Reshaping a minibinder against the acetolactate synthase small subunit

The starting design is an 85-residue helical minibinder set against the small subunit of bacterial acetolactate synthase. Every structure and effect described here comes from a computed prediction, not from measurement.

Target sequence: MRHVLSALVMNQPGVLAHISGMLASRAFNIDSLAVGETENPEFSRITFVVAGDDRVLDQARKQLEKIVTVVKVLDVSQEEYVERDLMLIKVKTENGTRSDVKELTEIFRGSIVGVGPEHVMIEISGQEKKLVAFVEVMRPYGIIELVRTGRIALTRGADSAVGE

Starting binder: DKNDLWKILKKIAARFIKFLDSDEEYDPEEVDEFIDQLQEVLTEVQELNADEGHDEDDRKVIRLLIRVIKVIIKVLKRFLEEEER

Predicted complex (target, then binder):
């Protein structure tokens, strides 16, 4: 089962290394990790997508909360939330397929951000389901490579994770 | 022709993208209806693909349309299964 954890941390050197070390020592399978500053530059937010059962995850959450530089940990998947991910992908446009790839990119509301002689680079963002669908649609043309930021997630309510 | 096939693809994809981009809970009955409609279109397009009266450009778009419809159905069915668990 996959869980989305959100950790609010002090923006200090070594915090990420400490957290990832703890997760590795507990044999958690991290599918993705995204880090960025919050509206308060003293704090950063780390979003993890982790595979594991509920018991193991609850243990991880409790251990993370013991770290002095970790302000709060939330299992976002237990809440109503909004999620986004951003992908850059290079797709072959050999044999006259550029027009087709361009049309499909526009349909999925992506943007062409680079053009080469026989490929294009596409930016696309959205939920996991959208990115997976786009990859499958592009696969027959040939995918040279892709990169993703990893999922970020935010709970819907009016409250802030920090002090509300 | 190729323009007509692209028009069909764009229409189907627009409805799917609206679903994919929505953060709101979906109505399972609307999703079931969409799947049923897509399966009807898939059958029609597969019959068109079997017809040898098309040139190579049309056949490429027909095959693309089939692949896209199949991906959409797979994704929609997966959402319905996850809700029932």
């Amino acid at each position: 089962m996959r869980h989305v954890l959100s950790a609010l941390v002090m923006n200090q050197p070594g915090v990420l290394a400490h957290i990832s070390g703890m997760l590795a020592s507990r044999a958690f399978n991290i599918d993705s990790l995204a880090v960025g500053e919050t509206e308060n530059p003293e704090f950063s937010r780390i979003t993890f997508v982790v595979a594991g059962d509920d018991r193991v995850l609850d243990q991880a959450r409790k251990q993370l909360e013991k770290i002095v530089t970790v302000v709060k940990v939330l299992d976002v998947s237990q809440e109503e939330y909004v999620e986004r991910d951003l992908m850059l992908i290079k797709v072959k446009t050999e044999n006259g397929t550029r027009s087709d790839v361009k049309e499909l990119t526009e349909i999925f509301r992506g943007s062409i951000v680079g053009v080469g002689p026989e490929h294009v680079m596409i930016e696309i963002s959205g939920q996991e389901k959208k990115l997976v669908a786009f990859v499958e649609v592009m696969r027959p043309y040939g995918i040279i490579e892709l990169v993703r930021t990893g999922r970020i997630a935010l709970t819907r309510g009016a409250d802030s994770a920090v002090g509300e | 022709d190729k323009n007509d096939l692209w028009k069909i693809l764009k229409k189907i994809a627009a409805r799917f993208i609206k679903f994919l981009d929505s953060d709101e809970e979906y109505d399972p009955e609307e999703v079931d209806e969409f799947i049923d409609q897509l399966q009807e279109v898939l059958t029609e397009v597969q019959e068109l693909n079997a017809d040898e009266g098309h040139d190579e450009d049309d056949r490429k778009v027909i095959r693309l349309l089939i692949r896209v419809i199949k991906v959409i159905i797979k994704v929609l069915k997966r959402f319905l299964e996850e809700e029932e668990r």

The binder's first helix lays Trp6, Ala13, Phe16, Ile17 and Leu20 along two target helices, while its Lys10 pairs with target Glu103 and its Asp21 with target Arg109 and Lys130. In the following loop, binder Asp23 pairs with target Arg84. The third helix runs alongside, reaching target Leu104, Glu136, Val137 and Pro140. Each trial makes replacements in the parent, the best design so far.

Problem 1. Would the K10H, D21L, F79Q variant be predicted to bind better or worse than the parent?

Solution. Worse, and the parent stays. The variant cannot be placed on the target with confidence, so its contacts are unknown. It removes the charges behind the salt bridges of binder Lys10 and Asp21, plus the ring resting against target Lys129. Any of these losses could matter.

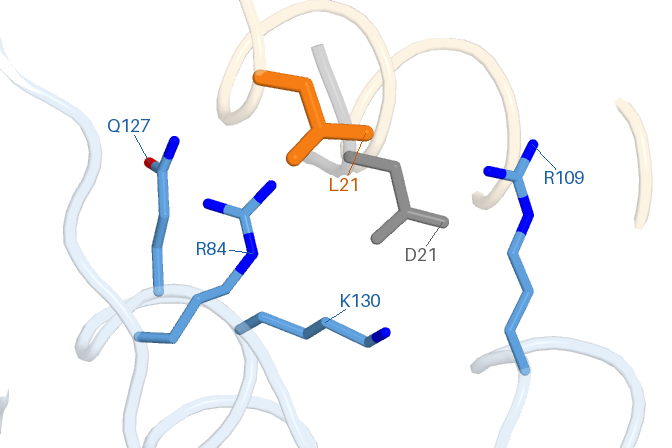
D21L near target Arg109, Gln127 and Lys130, with the old side chain gray, the new one orange and target residues blue. These views use one predicted model apiece and draw its polar contacts as dashes; the text counts only contacts that most of the models share.

Problem 2. Would L9F, S22F and E24K be expected to help or hurt the interaction?

Solution. Hurt, so they are dropped. In the parent, binder Leu9 and Glu24 only graze target Leu104 and Arg156, and Ser22 makes a backbone hydrogen bond to target Gln127. The variant has no reliable placement, which leaves the cause open.

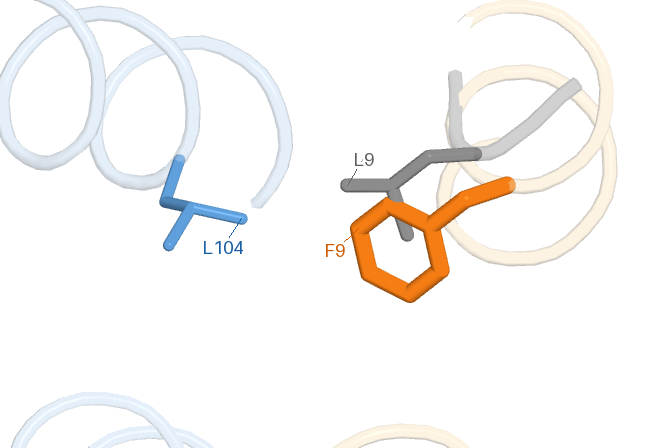
L9F beside target Leu104.

Problem 3. What is the expected binding outcome of L20Q, D21G and E24K?

Solution. Probably unchanged binding, and the parent stays. Binder Gln20 keeps leucine's contacts with target Lys129 and Lys130 and adds hydrogen bonds involving Gln127 and Lys130. Gly21 gives up both salt bridges, and Lys24 stays peripheral. The binder shifts, bringing its Phe16 against target Phe108 but parting its Asp23 from target Arg84. Gains and losses may cancel.

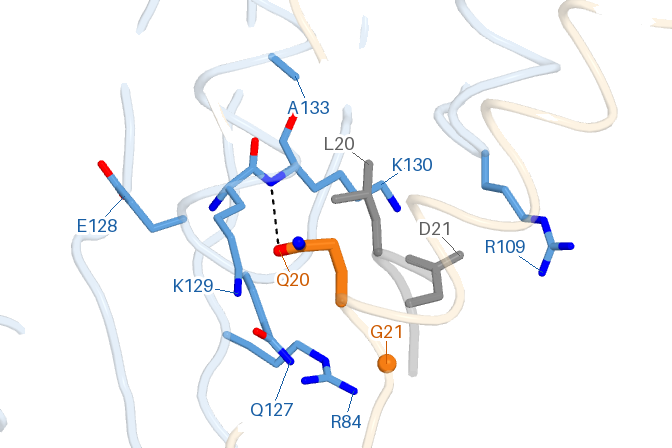
L20Q and D21G near target Arg109, Gln127, Lys129 and Lys130.

Problem 4. Do L20F and T43A improve the predicted affinity?

Solution. Yes, it improves, and this becomes the parent. Binder position 20, late in the first helix, trades contact with target Lys130 for contact and a backbone hydrogen bond with Gln127, while keeping Lys129. Binder Trp6 and Phe16 gain hydrophobic contacts with target Ile107 and Phe108. Position 43, in the second helix, has no lasting contact, so L20F is the likelier cause, though it is not tested alone.

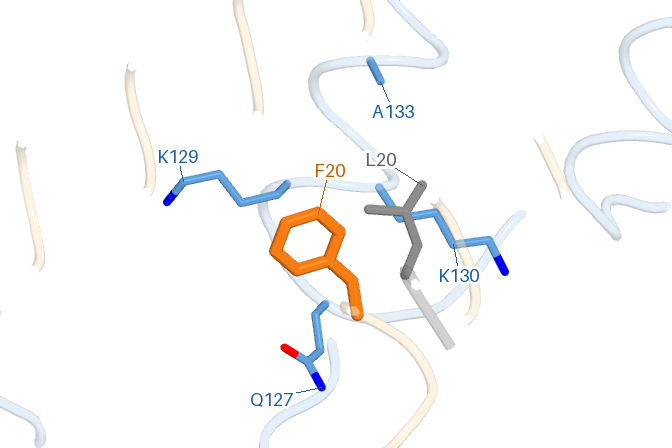
L20F among target Gln127, Lys129, Lys130 and Ala133.

Problem 5. Would K10R make a better binder in the predictions?

Solution. Probably, yes, and it is kept. In this parent, binder Lys10 leans on target Ile107 but no longer pairs with Glu103. Arginine keeps the first contact and restores the salt bridge, plausibly because its longer side chain and broad charged tip reach the carboxylate more easily.

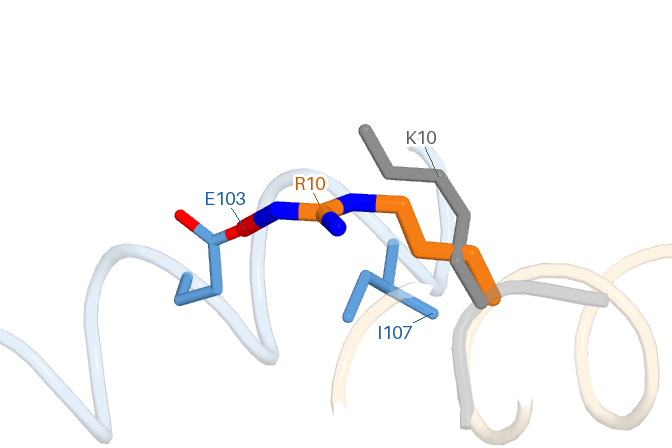
K10R beside target Glu103 and Ile107.

Problem 6. Say whether the pair F20Y and L64H hurts or helps predicted binding.

Solution. It hurts badly and is discarded. Binder Tyr20 lies against target Lys129 and Lys130, losing the bonds to Gln127. In the third helix, His64 leaves target Leu104 to hydrogen bond with Asp100. Binder Trp6 and Arg10 also come off target Ile107. Lost hydrophobic contact may outweigh the new polar bond, but the two replacements cannot be separated.

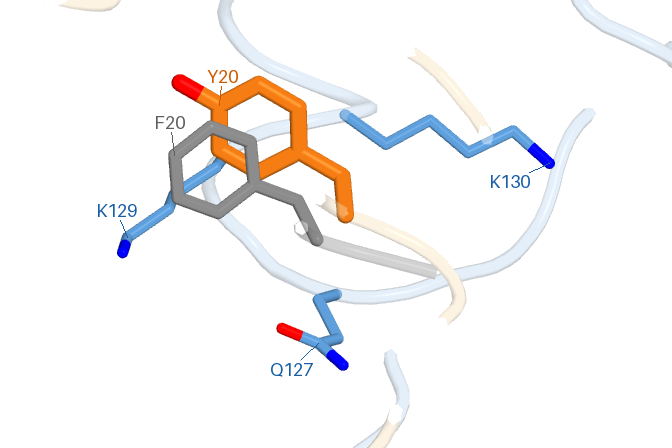
F20Y near target Gln127, Lys129 and Lys130.

Problem 7. Would the A14L, R67Q, V75Q variant be modelled as binding better or worse than the parent?

Solution. Better, and all three carry forward. Binder Leu14 reaches target Ile107, which alanine did not. Gln67 stays against target Pro140, exchanging arginine's hydrogen bonds to Tyr141 and the Val137 backbone for one to the Glu136 backbone. Gln75 moves from target Lys129 to Val132, keeping Ala133, and binder Arg78 gains a salt bridge to target Glu128. The benefit could come from either helix.

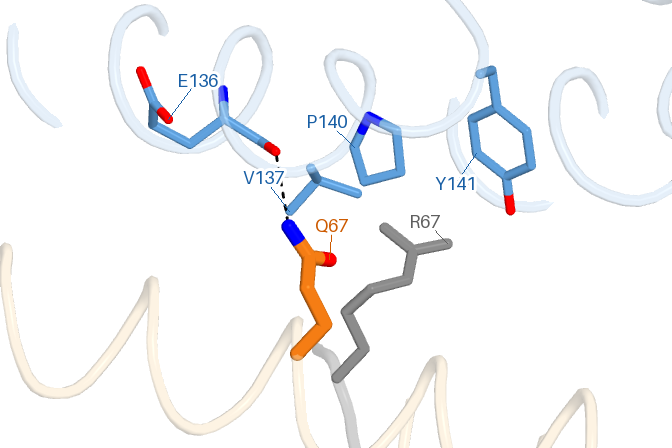
R67Q beside target Glu136, Val137, Pro140 and Tyr141.

Problem 8. Would I17V, F20L and L64F help or hurt the modelled interaction?

Solution. Hurt, so the parent stays. The binder shifts. Its Val17 keeps target Phe108 but exchanges Arg109 and Lys130 for Ile107, and its Leu20 leaves target Gln127 to settle among Phe108, Lys129, Lys130 and Ala133. The bulkier Phe64 adds target Asp100 and Tyr141 to Leu104, while binder Trp6 loses target Leu104 and Ile107. Extra contacts at the replaced positions do not guarantee a better overall fit.

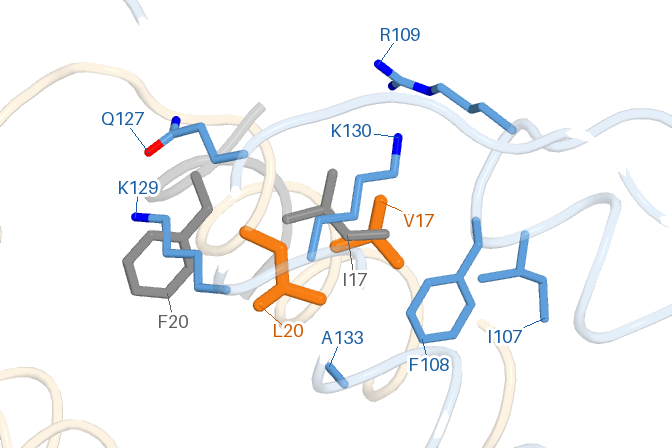
F20L and I17V near target Ile107, Phe108, Lys129 and Lys130.

Problem 9. What binding outcome is expected from just I17V and L64F?

Solution. Probably diminished binding, and neither is kept. Binder Val17 retains target Phe108 and Arg109 but loses Lys130. Phe64 spreads over target Leu104, Val137, Pro140 and Tyr141, while binder Val71 and Gln75 lose target Val137 and Ala133. The ring may disturb the third helix's seating. The setback evidently does not require F20L.

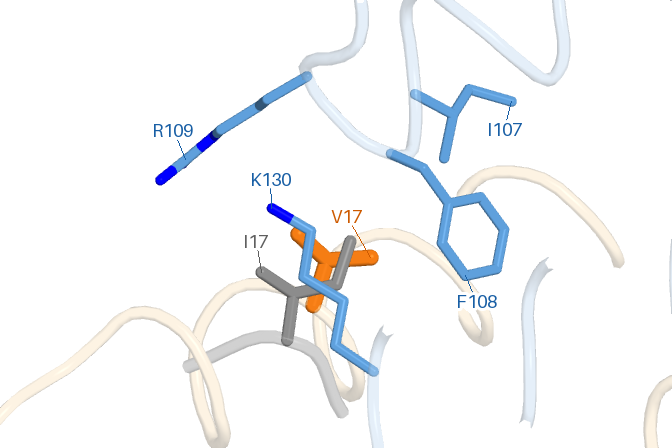
I17V near target Ile107, Phe108, Arg109 and Lys130.

Problem 10. Can you tell whether I17V, F20L and K60H improve the computed affinity?

Solution. Yes, it improves, giving a new parent. Binder Val17 meets target Ile107 and Phe108, and Leu20 meets target Lys129 and Lys130. His60, in the third helix, hydrogen bonds to target Asp100, where lysine made no lasting contact. This variant differs from trial 8 only in having His60 and keeping Leu64, so the advantage over that trial lies in the new histidine, the absent phenylalanine, or both.

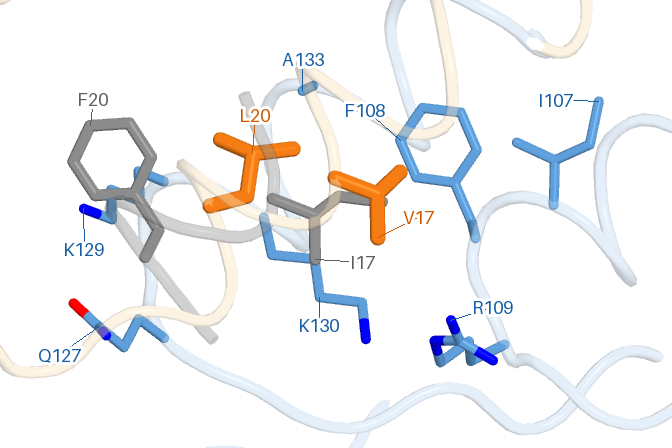
F20L and I17V with target Ile107, Phe108, Lys129 and Lys130.

Problem 11. Would V71Y be predicted to make the binder better?

Solution. Probably not; it looks far worse and is dropped. Binder Val71 sits against target Glu136. Tyrosine keeps that contact and adds Ala133, but binder Phe19 loses its backbone hydrogen bond to target Lys129. These modest changes hardly explain so large a drop. The ring may be too bulky for the space between the helices.

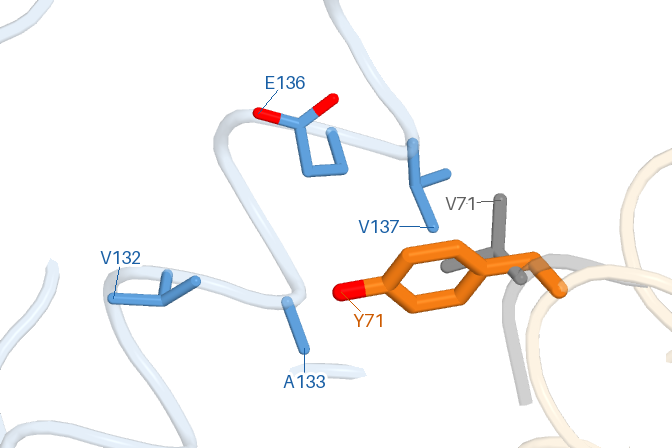
V71Y facing target Val132, Ala133, Glu136 and Val137.

Problem 12. Say whether R10Q hurts or helps binding in the model.

Solution. It hurts, so arginine stays. Shorter and neutral, binder Gln10 holds neither the salt bridge to target Glu103 nor the contact with Ile107, and binder Trp6 loses target Asp100. Together with trial 5, this suggests that the position needs both reach and positive charge.

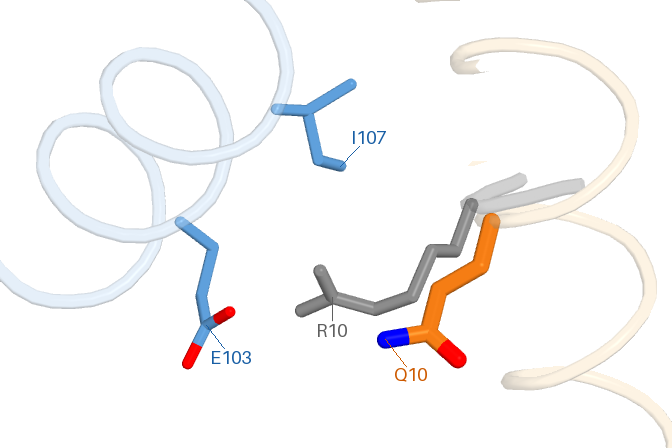
R10Q beside target Glu103 and Ile107.

Problem 13. Would the A13V, D21I, Q67F variant be expected to bind better or worse than the parent?

Solution. Far worse, and the parent stays. Binder Val13 adds target Phe108 to Ile107, but the binder shifts and its Val17 loses both. Ile21 touches target Gln127 and cannot replace aspartate's salt bridge to Lys130. Phe67 covers target Glu136 and Val137 as well as Pro140. Crowding and the lost charge are both plausible causes.

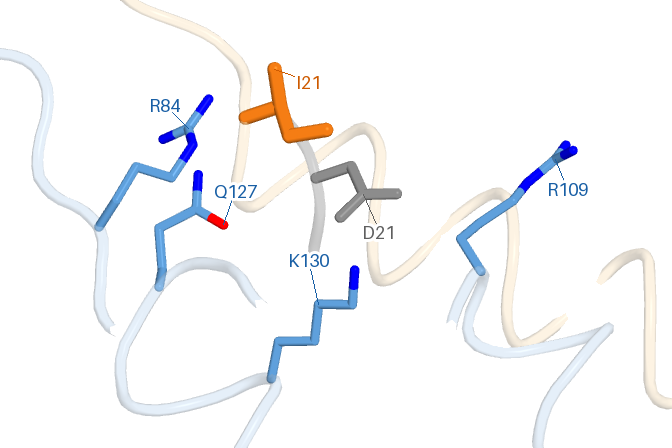
D21I near target Arg109, Gln127 and Lys130.

Problem 14. Would L14R, D21E and E84R help or hurt the predicted interaction?

Solution. Help, and all three are kept. Binder Asp21 paired only with target Lys130, whereas the longer Glu21 also reaches Arg109 and makes a backbone hydrogen bond to Gln127. Binder Asp23 gains a salt bridge to target Arg156. Arg14 merely brushes target Ile107, where leucine sat firmly, and binder position 84 stays clear of the target. The contacts point to D21E, though no variant isolates it.

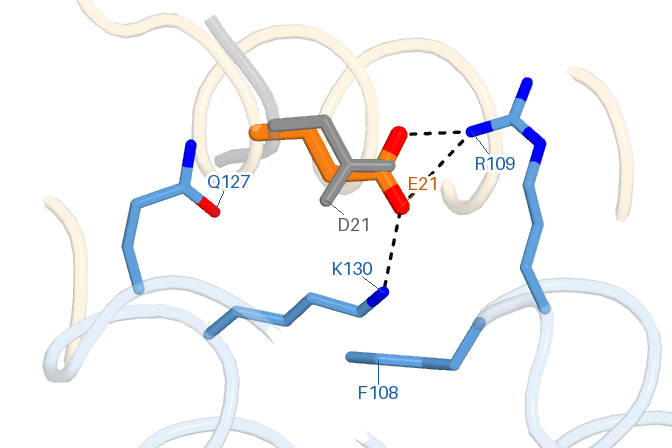
D21E among target Phe108, Arg109, Gln127 and Lys130.

Problem 15. What is the expected effect of R14L, E21H and Q67H on binding?

Solution. Probably much diminished binding, so they are dropped. Binder Leu14 regains target Ile107. His21 still touches target Arg109 and hydrogen bonds to Lys130, but both salt bridges are gone. His67 trades the bond to target Tyr141 for bonds to the Glu136 and Val137 backbone. Binder Phe16 and Leu20 lose target Phe108, so weakened packing may compound the lost charge.

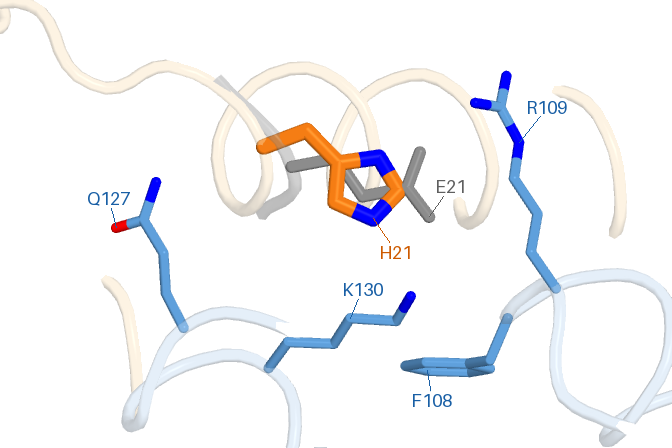
E21H among target Phe108, Arg109, Gln127 and Lys130.

The best design is that of trial 14, with a confidently modelled interface and far better predicted binding than the start. It carries K10R, A14R, I17V, D21E, T43A, K60H, R67Q, V75Q and E84R, with position 20 back to leucine.

Final binder: DKNDLWKILRKIARRFVKFLESDEEYDPEEVDEFIDQLQEVLAEVQELNADEGHDEDDRHVIRLLIQVIKVIIKQLKRFLEEERR

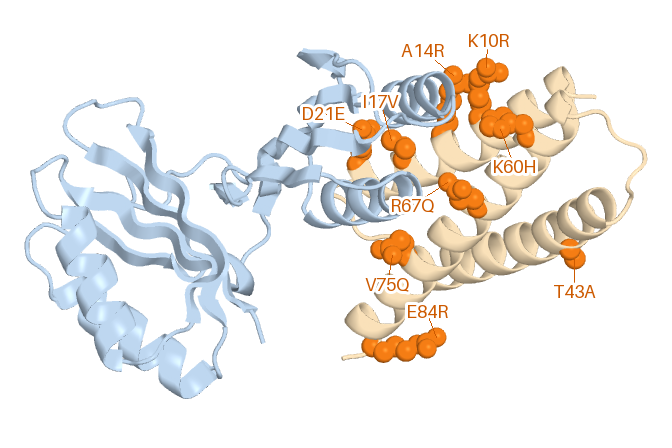
The final complex, with the target pale blue, the binder pale orange and side chains that differ from the start as orange spheres.

The predictions favor a hydrophobic center, with binder Ala13, Phe16, Val17 and Leu20 covering target Ile107, Phe108 and Ala133, and Val68 and Val71 meeting target Leu104 and Val137. Around it they favor complementary charges: arginine at binder position 10 for target Glu103, glutamate at 21 for target Arg109 and Lys130, and aspartate at 23 for target Arg84 and Arg156. Hydrogen bonds from binder His60 to target Asp100 and from Gln67 to target Tyr141 complete the edge.

The clearest things to avoid, each tested alone, are neutral glutamine at binder position 10 and bulky tyrosine at 71. The predictions also lean against rings at 64 and 67, and against leucine, isoleucine or histidine at 21, although glycine there is tolerated in one combination. Those cautions are less certain, because each replacement comes with others.